Side-chain substitutions in an antibody Fv directed at the Doc toxin

The surface covered by the binder lay on the bacterial toxin Doc (Death on curing protein), across an N-terminal strand and neighbouring helices, where hydrophobic side chains sat among lysines, an arginine and a glutamate. All structures and outcomes described here were computed, and none was tested by experiment.

Target sequence: MSFTVVILHSAKIHLKDLKSYLTRQFSSATWQATYEQLKQAIRRLETQPYVGSIPEEIETLNLSQYRQVICGMNRIIYEVRDQTVYIHIIVDTRKNLQALLLKNLIQ

Starting Fv: VH: QVQLQQSGAEVKKPGESLKISCEASGYSVTSSGIGWVRQMPGKGLEWMGIIRYNDSKTRYSPPFQGQVTITADRSITTAYLEWSSLKASDTAMYYCARAETFWFDSEYEPWGQGTLVTVSS VL: DIQMTQSPDSLAVSLGERATINCESSQTLTDDDDDDDLLAWYQQKPGQPPKLLISWVDVRASGVPDRFSGSGSGTSFTLTISSLQAEDVAVYYCQQAYEGRVTFGQGTRLEIK

Computed backbone of the complex, before any changes:
């Protein structure tokens, strides 16, 4: 059974920021390789939506519906709801995830 | 690997209805869209519109809004392009193509083989 | 709507030489949800459907030779073929997405000189 995957606006912004950062600090080849890896990780969620773990930063916030997969130096934060995977965040693993989650998830 | 198979060539008369199909097979297509592109004889590519499988949401290029109907049947992973009343000016090659990214559906790969529609009086 | 204008309409280039195709957007793409990073290039050989060459301005699609490269930002974008091969004879299209709608350039026909 396949799940529908939706890349939310916030994650699109994160991808644009990542492209700019990698191209400037490394090379367009590094961005190209990273982008292909991210696409593959997202496609895997179509058939394996629960493969990700719950990030440690959110266990204390009682937000256990959010999961992460690690993709090189980056992580993909997503939520599974019904048969849909919502991609919320795509960021470097060293960024403050707790602050980003609170900003993006709590209204 | 995703493959798109379009229905066969059509020869029609003005005023007749027509529904052509684009069947996807291979890798999952539930998180993607199918776009339709017209290419008139000797001319360039014209984007007609797109449908997303997951919610059947459609977007049309303004010249095609109200001129064609794009639908999908998710259970058999097939998209359709339909005219209620063909005109001679609808004579063209029609391609379907899969949107490569879910939110970045500007990337079309792969493309179907094309369906030639000929409308003559 | 956004219009995408390619230049030149056609060009002939000797084998092994550089070919350059330009694509210009009719509108500034620097607003919110700016889509200049979503520009794509397609190749269409005679009798074939189009094939994706470049996405995100400069990302080659799988299997595309590294002699193909893209560049640009804002309203101006370029496809470059660094050393033209016989199999590169085709019509090339740029493509922009904006607010969920897609526009193709009119096409550039590339031939061997």
């Amino acid at each position: 059974m396949s799940f529908t995957v939706v890349i939310l606006h916030s994650a699109k912004i994160h991808l644009k920021d990542l492209k700019s950062y990698l191209t400037r600090q490394f090379s367009s080849a590094t961005w190209q390789a990273t982008y292909e890896q991210l696409k593959q990780a997202i496609r895997r969620l179509e058939t394996q939506p629960y493969v990700g773990s719950i990030p440690e930063e959110i266990e204390t916030l009682n937000l256990s519906q959010y999961r992460q997969v690690i993709c090189g130096m980056n992580r993909i934060i997503y939520e599974v709801r019904d048969q849909t995977v919502y991609i919320h965040i795509i960021v470097d693993t060293r960024k403050n995830l707790q602050a980003l989650l609170l900003k993006n998830l709590i209204q | 690997q995703v493959q798109l198979q379009q229905s066969g060539a059509e020869v029609k008369k003005p005023g007749e209805s027509l529904k052509i199909s684009c069947e996807a097979s291979g890798y999952s297509v539930t998180s993607s869209g199918i776009g339709w592109v017209r290419q008139m004889p000797g001319k360039g590519l014209e984007w007609m519109g797109i449908i997303r499988y997951n919610d059947s949401k459609t977007r049309y290029s303004p010249p095609f809004q109200g001129q064609v109907t794009i639908t999908a049947d998710r259970s058999i992973t097939t998209a359709y392009l339909e005219w209620s009343s063909l005109k001679a000016s609808d004579t063209a090659m029609y391609y379907c193509a899969r949107a490569e990214t879910f939110w970045f559906d500007s990337e079309y790969e792969p493309w179907g083989q094309g369906t030639l529609v000929t409308v003559s009086s | 709507d956004i219009q995408m204008t390619q230049s030149p309409d056609s060009l002939a280039v000797s084998l092994g030489e550089r070919a350059t195709i330009n694509c210009e957007s009719s509108q500034t793409l620097t607003d919110d949800d700016d889509d200049d990073d979503l520009l794509a290039w397609y190749q269409q050989k005679p009798g074939q459907p189009p094939k994706l060459l470049i996405s995100w301005v400069d990302v080659r699609a799988s299997g595309v030779p590294d002699r193909f490269s893209g560049s640009g930002s804002g309203t101006s974008f370029t496809l470059t073929i660094s050393s033209l091969q016989a199999e590169d004879v085709a019509v090339y299209y740029c493509q922009q997405a904006y607010e969920g709608r897609v526009t193709f350039g009119q096409g550039t026909r590339l031939e061997i000189k």

Residues are numbered sequentially along each chain, with H: and L: marking the binder's heavy and light chains; unprefixed residues belong to the target. Initially, CDR-H3 placed H:Phe102, H:Trp103 and H:Phe104 against Val5, Ile7, Leu15 and Ile42, while H:Glu100 formed salt bridges with Lys39 and Arg43. CDR-L2 covered Lys19, Trp31 and Tyr35. Each step modified the parent, the best design up to that point.

The first step changed H:serine 31 to tyrosine and L:aspartate 33 to isoleucine, and the variant was predicted to bind more weakly than the parent. The serine had grazed Phe3 and Glu46, while the aspartate had no stable contact. The variant could not be placed reliably; crowding by tyrosine was a possible but unisolated cause.

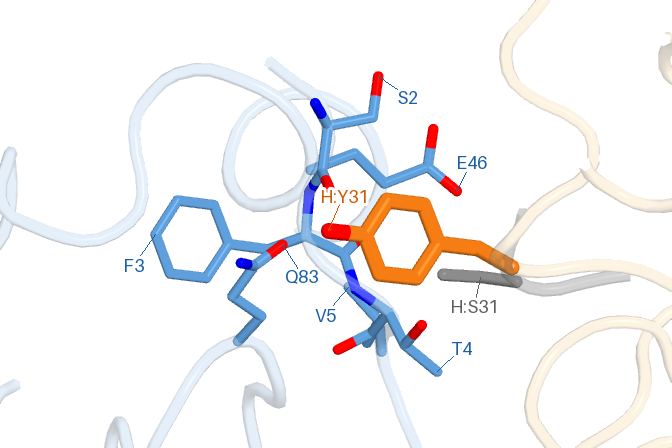
H:serine 31 to tyrosine near Phe3, Val5 and Glu46, overlaid on the parent's pose, with the old side chain gray, the new orange and target residues blue. Only one of the repeated predictions is pictured each time, with dashes for its possible hydrogen bonds; a bond that most other predictions lack is treated as absent in the text.

With H:tyrosine 27 to isoleucine and L:aspartate 37 to glycine, predicted binding moved downward. Neither original residue had held the target steadily and no dependable pose emerged, so the contacts left the loss unexplained.

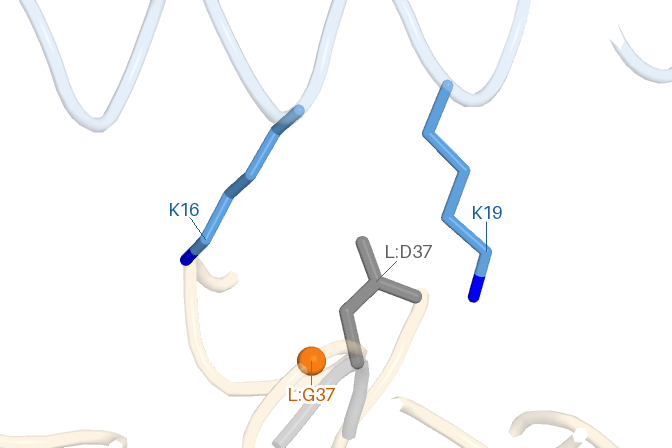
L:aspartate 37 to glycine near Lys16 and Lys19, overlaid on the parent's pose.

Changing L:aspartate 34 to phenylalanine probably made no real difference to modelled affinity. This CDR-L1 aspartate had a backbone hydrogen bond with Lys16, whose fate was unclear because the variant's pose was uncertain.

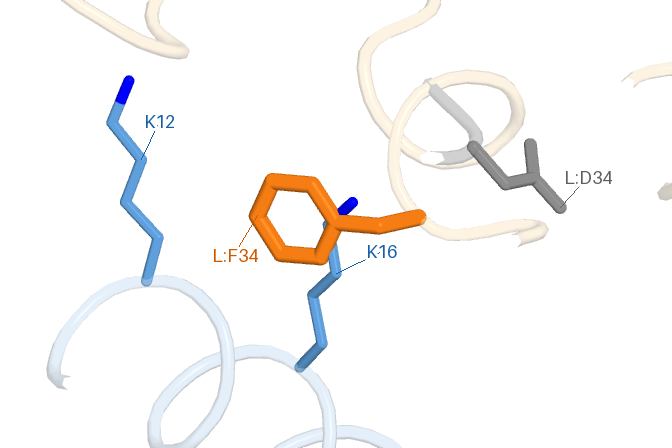
L:aspartate 34 to phenylalanine beside Lys12 and Lys16, overlaid on the parent's pose.

Substituting L:aspartate 34 to glutamine would likewise be expected to leave binding untouched. The pose was again unresolved, but tolerance of both aromatic and neutral polar replacements suggested that the charge contributed little.

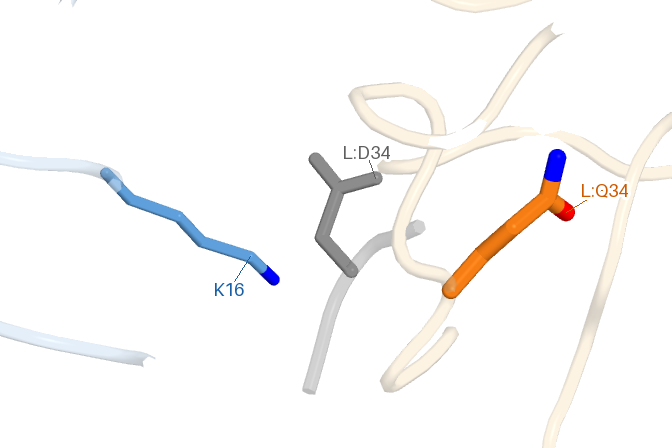
L:aspartate 34 to glutamine beside Lys16, overlaid on the parent's pose.

The H:tryptophan 103 to serine variant bound more weakly than the parent in prediction. The indole had packed against Ile7, and with serine no convincing pose was found. A small hydroxyl side chain presumably could not replace that nonpolar surface.

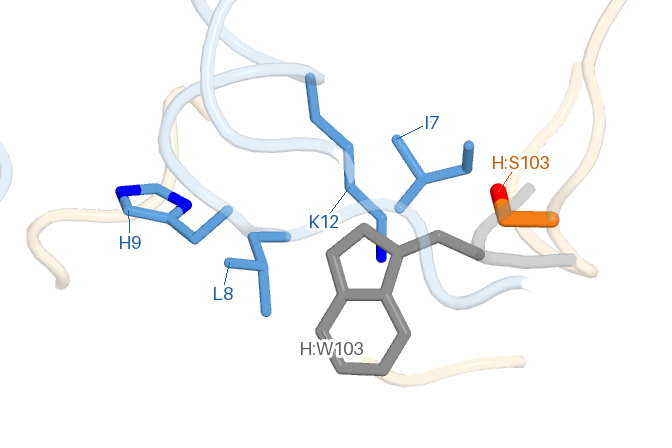
H:tryptophan 103 to serine near Ile7, His9 and Lys12.

For H:serine 28 to asparagine with H:phenylalanine 104 to tryptophan, computed binding showed no clear shift. The asparagine brushed Glu46, where serine had made no lasting contact. The tryptophan lost phenylalanine's packing on Leu15, as did L:Trp56, suggesting that these Leu15 contacts were dispensable.

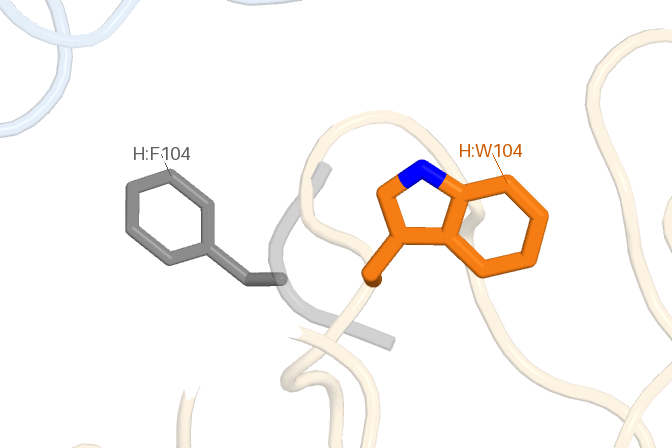
H:phenylalanine 104 to tryptophan, with the parent overlaid on the new pose and no target residue near enough to draw.

Combining L:tryptophan 56 to aspartate with L:valine 59 to glutamine gave a probable loss of predicted affinity. The tryptophan had lain against Leu15, Lys16, Lys19, Trp31 and Tyr35, and the valine against Trp31 and Gln32. The variant had no reliable pose, plausibly because this broad patch had lost its nonpolar cover.

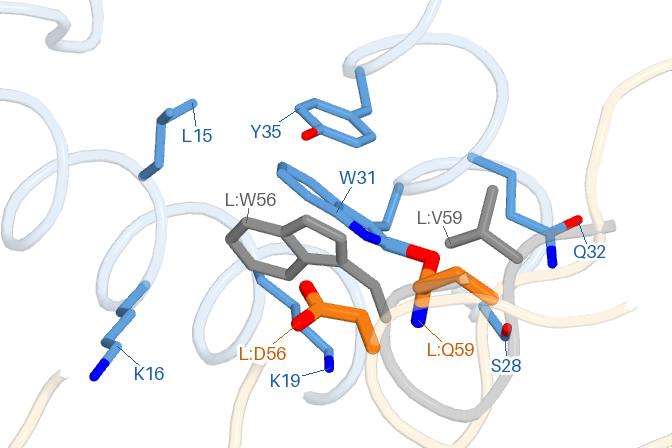
L:tryptophan 56 to aspartate and L:valine 59 to glutamine, facing Lys19, Trp31, Gln32 and Tyr35.

Introducing H:serine 31 to tyrosine with L:aspartate 37 to tryptophan was expected to compromise binding. The aspartate had not engaged the target consistently, and the variant's placement was uncertain. Tyrosine had now accompanied two losses, hinting at limited room beside the strand, although it was never tested alone.

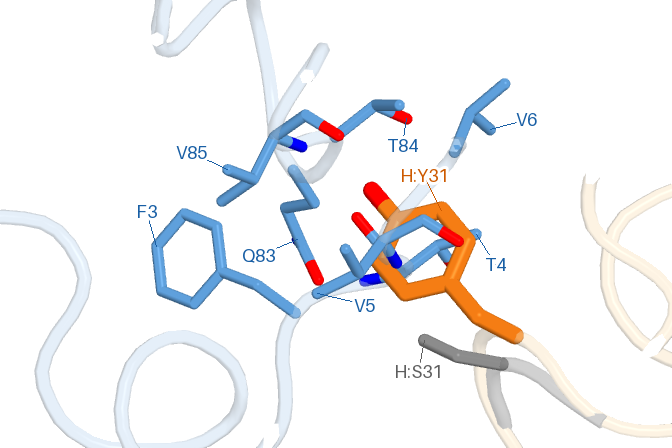
H:serine 31 to tyrosine near Phe3, Thr4 and Val5, overlaid on the parent's pose.

The variant carrying H:threonine 30 to histidine and L:valine 59 to threonine was predicted to bind more tightly, and became the parent. Histidine packed against Ser2, which threonine had only skimmed. L:Thr59, valine's shape with a hydroxyl, kept the packing on Trp31, hydrogen-bonded to it, and exchanged Gln32 for Tyr35. H:Ser31 also gained a backbone hydrogen bond with Glu46. Either substitution could have driven the gain.

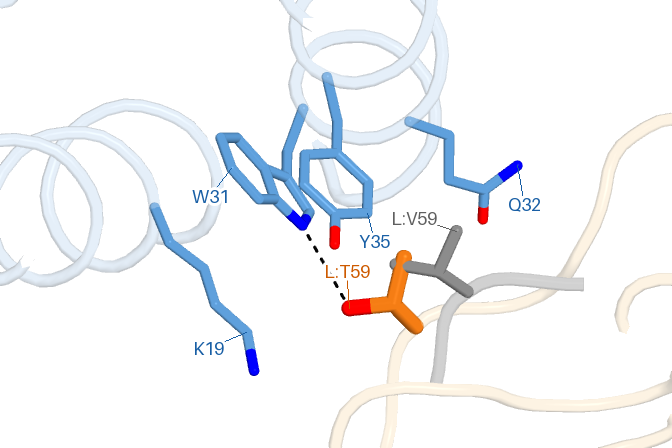
L:valine 59 to threonine among Lys19, Trp31, Gln32 and Tyr35.

With H:aspartate 55 to asparagine and H:phenylalanine 102 to tryptophan, modelled binding moved upward, and both were carried forward. Position 55 made no steady contact in either form. The tryptophan retained Val5, Ile7 and Ile42 and met Lys39 in place of Arg43, while H:Tyr27 left Arg43 and H:Ser31 lost its backbone bond with Glu46. The larger ring may have filled the space between strand and helix better, though removal of the charge could also have contributed.

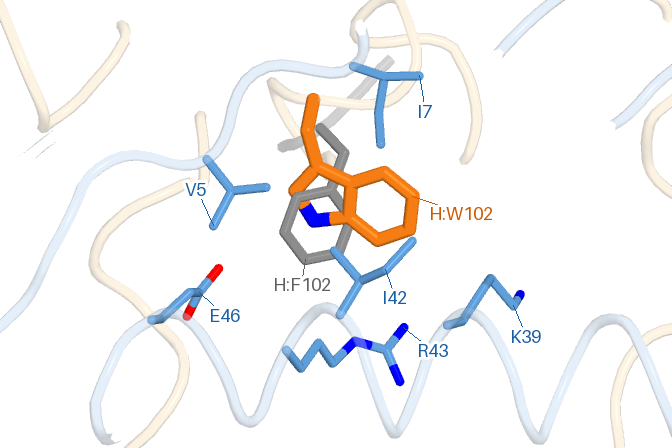
H:phenylalanine 102 to tryptophan against Val5, Ile7, Lys39 and Ile42.

Changing H:tyrosine 27 to serine and L:tryptophan 56 to arginine probably caused a large loss of computed affinity. Position 27 was not in steady contact before or after. Arginine kept the backbone hydrogen bond with Lys19 and the packing on Tyr35, but gave up Leu15, Lys16 and Trp31 and brought positive charge close to Lys19. New contacts from L:Thr59 and L:Arg60 to Gln32 did not compensate. As with aspartate earlier, loss of the indole seemed the likeliest cause.

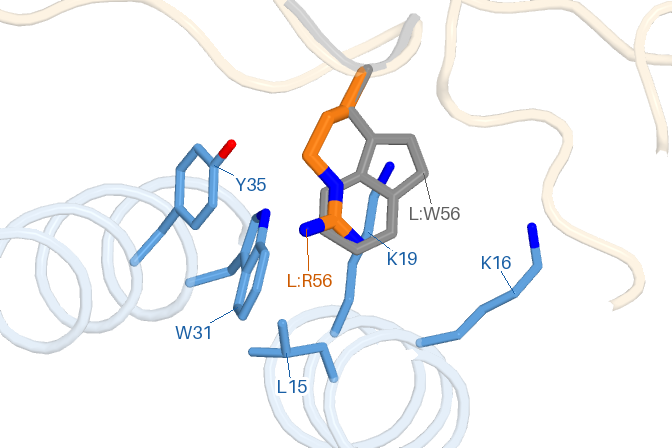
L:tryptophan 56 to arginine among Leu15, Lys16, Lys19, Trp31 and Tyr35.

On its own, H:serine 31 to asparagine was expected to improve binding, and it was retained. Serine had hydrogen-bonded to Glu46 and the Val5 backbone. Asparagine bonded to the backbone of both Phe3 and Val5 and packed against Thr4, Val5 and Glu46, while L:Arg60 settled against Gln32. An amide both donates and accepts hydrogen bonds, which probably suited the exposed strand edge.

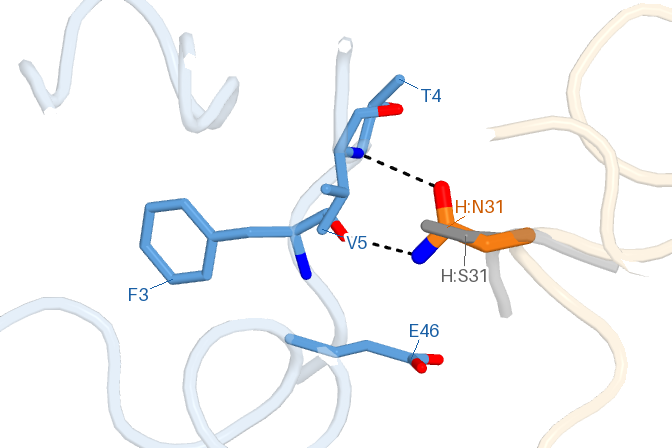
H:serine 31 to asparagine beside Phe3, Thr4, Val5 and Glu46.

Against this parent, H:histidine 30 to phenylalanine with L:aspartate 58 to arginine gave weaker predicted binding. Phenylalanine kept the packing on Ser2 and Thr4 and added Phe3, but could not reproduce histidine's hydrogen bond to Thr4. Arginine forfeited the salt bridge with Lys19. L:Trp56 also slipped from Lys16, although L:Arg60 gained a backbone hydrogen bond with Gln32. Either lost polar interaction might have accounted for the decline.

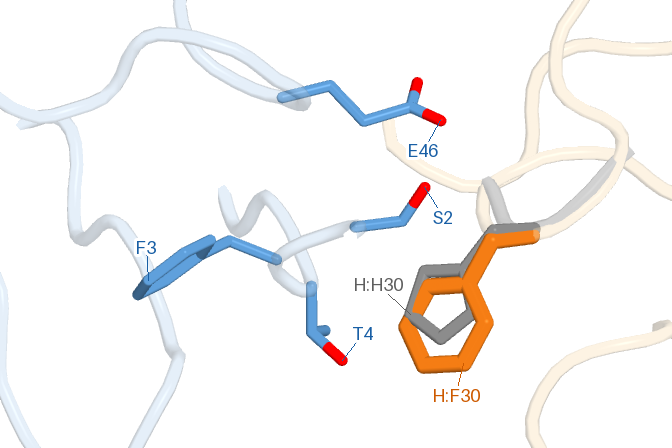
H:histidine 30 to phenylalanine beside Ser2, Phe3 and Thr4.

For H:glutamate 107 to leucine with L:aspartate 34 to glutamate, modelled binding stayed about level, and the parent was kept. Leucine lost a marginal contact with Tyr35, while L:Glu34 reached His9 from a position that by then had no stable partner. Both sites appeared peripheral.

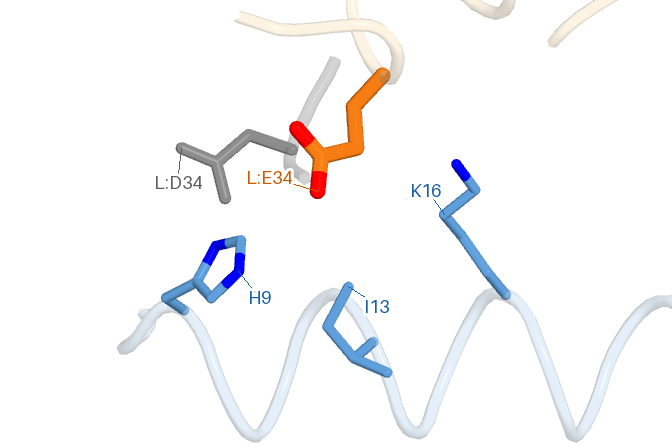
L:aspartate 34 to glutamate near His9, Ile13 and Lys16.

The single substitution of H:asparagine 31 to aspartate produced a probable large fall in predicted affinity. The hydrogen bonds to the strand disappeared, and the carboxylate sat near the like charge of Glu46. H:His30 also released Thr4, and L:Trp56 lost Trp31. Since the two side chains are nearly the same shape, repulsion and the missing hydrogen-bond donor were the likely causes.

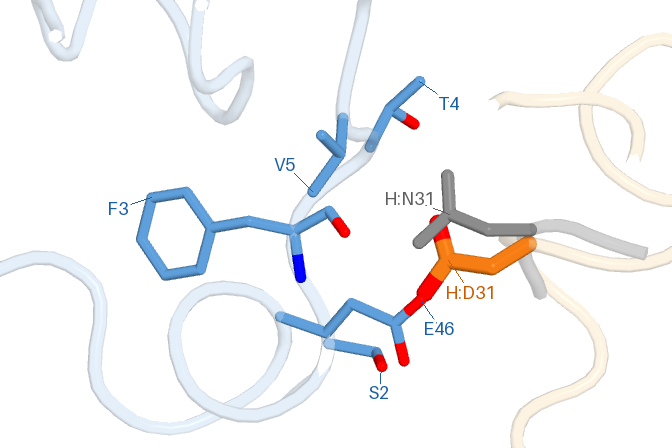
H:asparagine 31 to aspartate near Phe3, Val5 and Glu46.

The best design overall therefore carried H:His30, H:Asn31, H:Asn55, H:Trp102 and L:Thr59. It was predicted to bind far better than the starting Fv, with moderate confidence in its interface.

Final Fv: VH: QVQLQQSGAEVKKPGESLKISCEASGYSVHNSGIGWVRQMPGKGLEWMGIIRYNNSKTRYSPPFQGQVTITADRSITTAYLEWSSLKASDTAMYYCARAETWWFDSEYEPWGQGTLVTVSS VL: DIQMTQSPDSLAVSLGERATINCESSQTLTDDDDDDDLLAWYQQKPGQPPKLLISWVDTRASGVPDRFSGSGSGTSFTLTISSLQAEDVAVYYCQQAYEGRVTFGQGTRLEIK

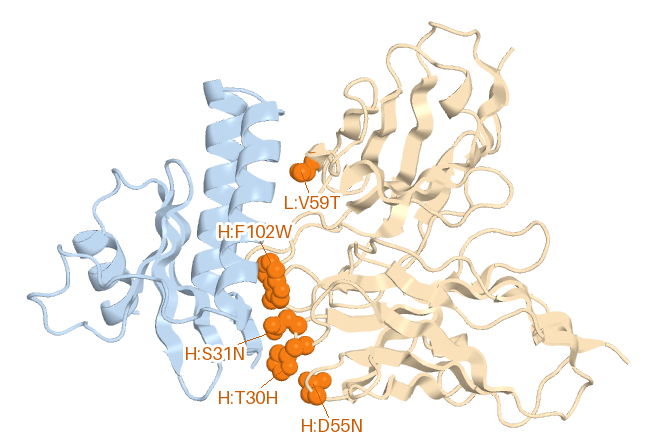
The final complex, with the target pale blue, the binder pale orange and side chains differing from the start as orange spheres.

Taken together, the predictions favored large aromatic side chains on two patches: H:Trp102 and H:Trp103 over Val5, Ile7, Lys39 and Ile42, and L:Trp56 over Lys19, Trp31 and Tyr35. At the strand edge they favored a compact, neutral hydrogen-bonding residue, most clearly H:Asn31. H:His30 at Thr4 and L:Thr59 at Trp31 added polar contacts, though they were only introduced together. Acidic residues complemented the basic rim, with H:Glu100 at Arg43, L:Asp36 at Lys16 and L:Asp58 at Lys19, whereas light-chain position 34 tolerated varied chemistry. The predictions argued against serine at heavy-chain position 103 and negative charge beside Glu46 and, on the evidence of paired substitutions only, against bulk at heavy-chain position 31, charged replacements for L:Trp56 and arginine facing Lys19.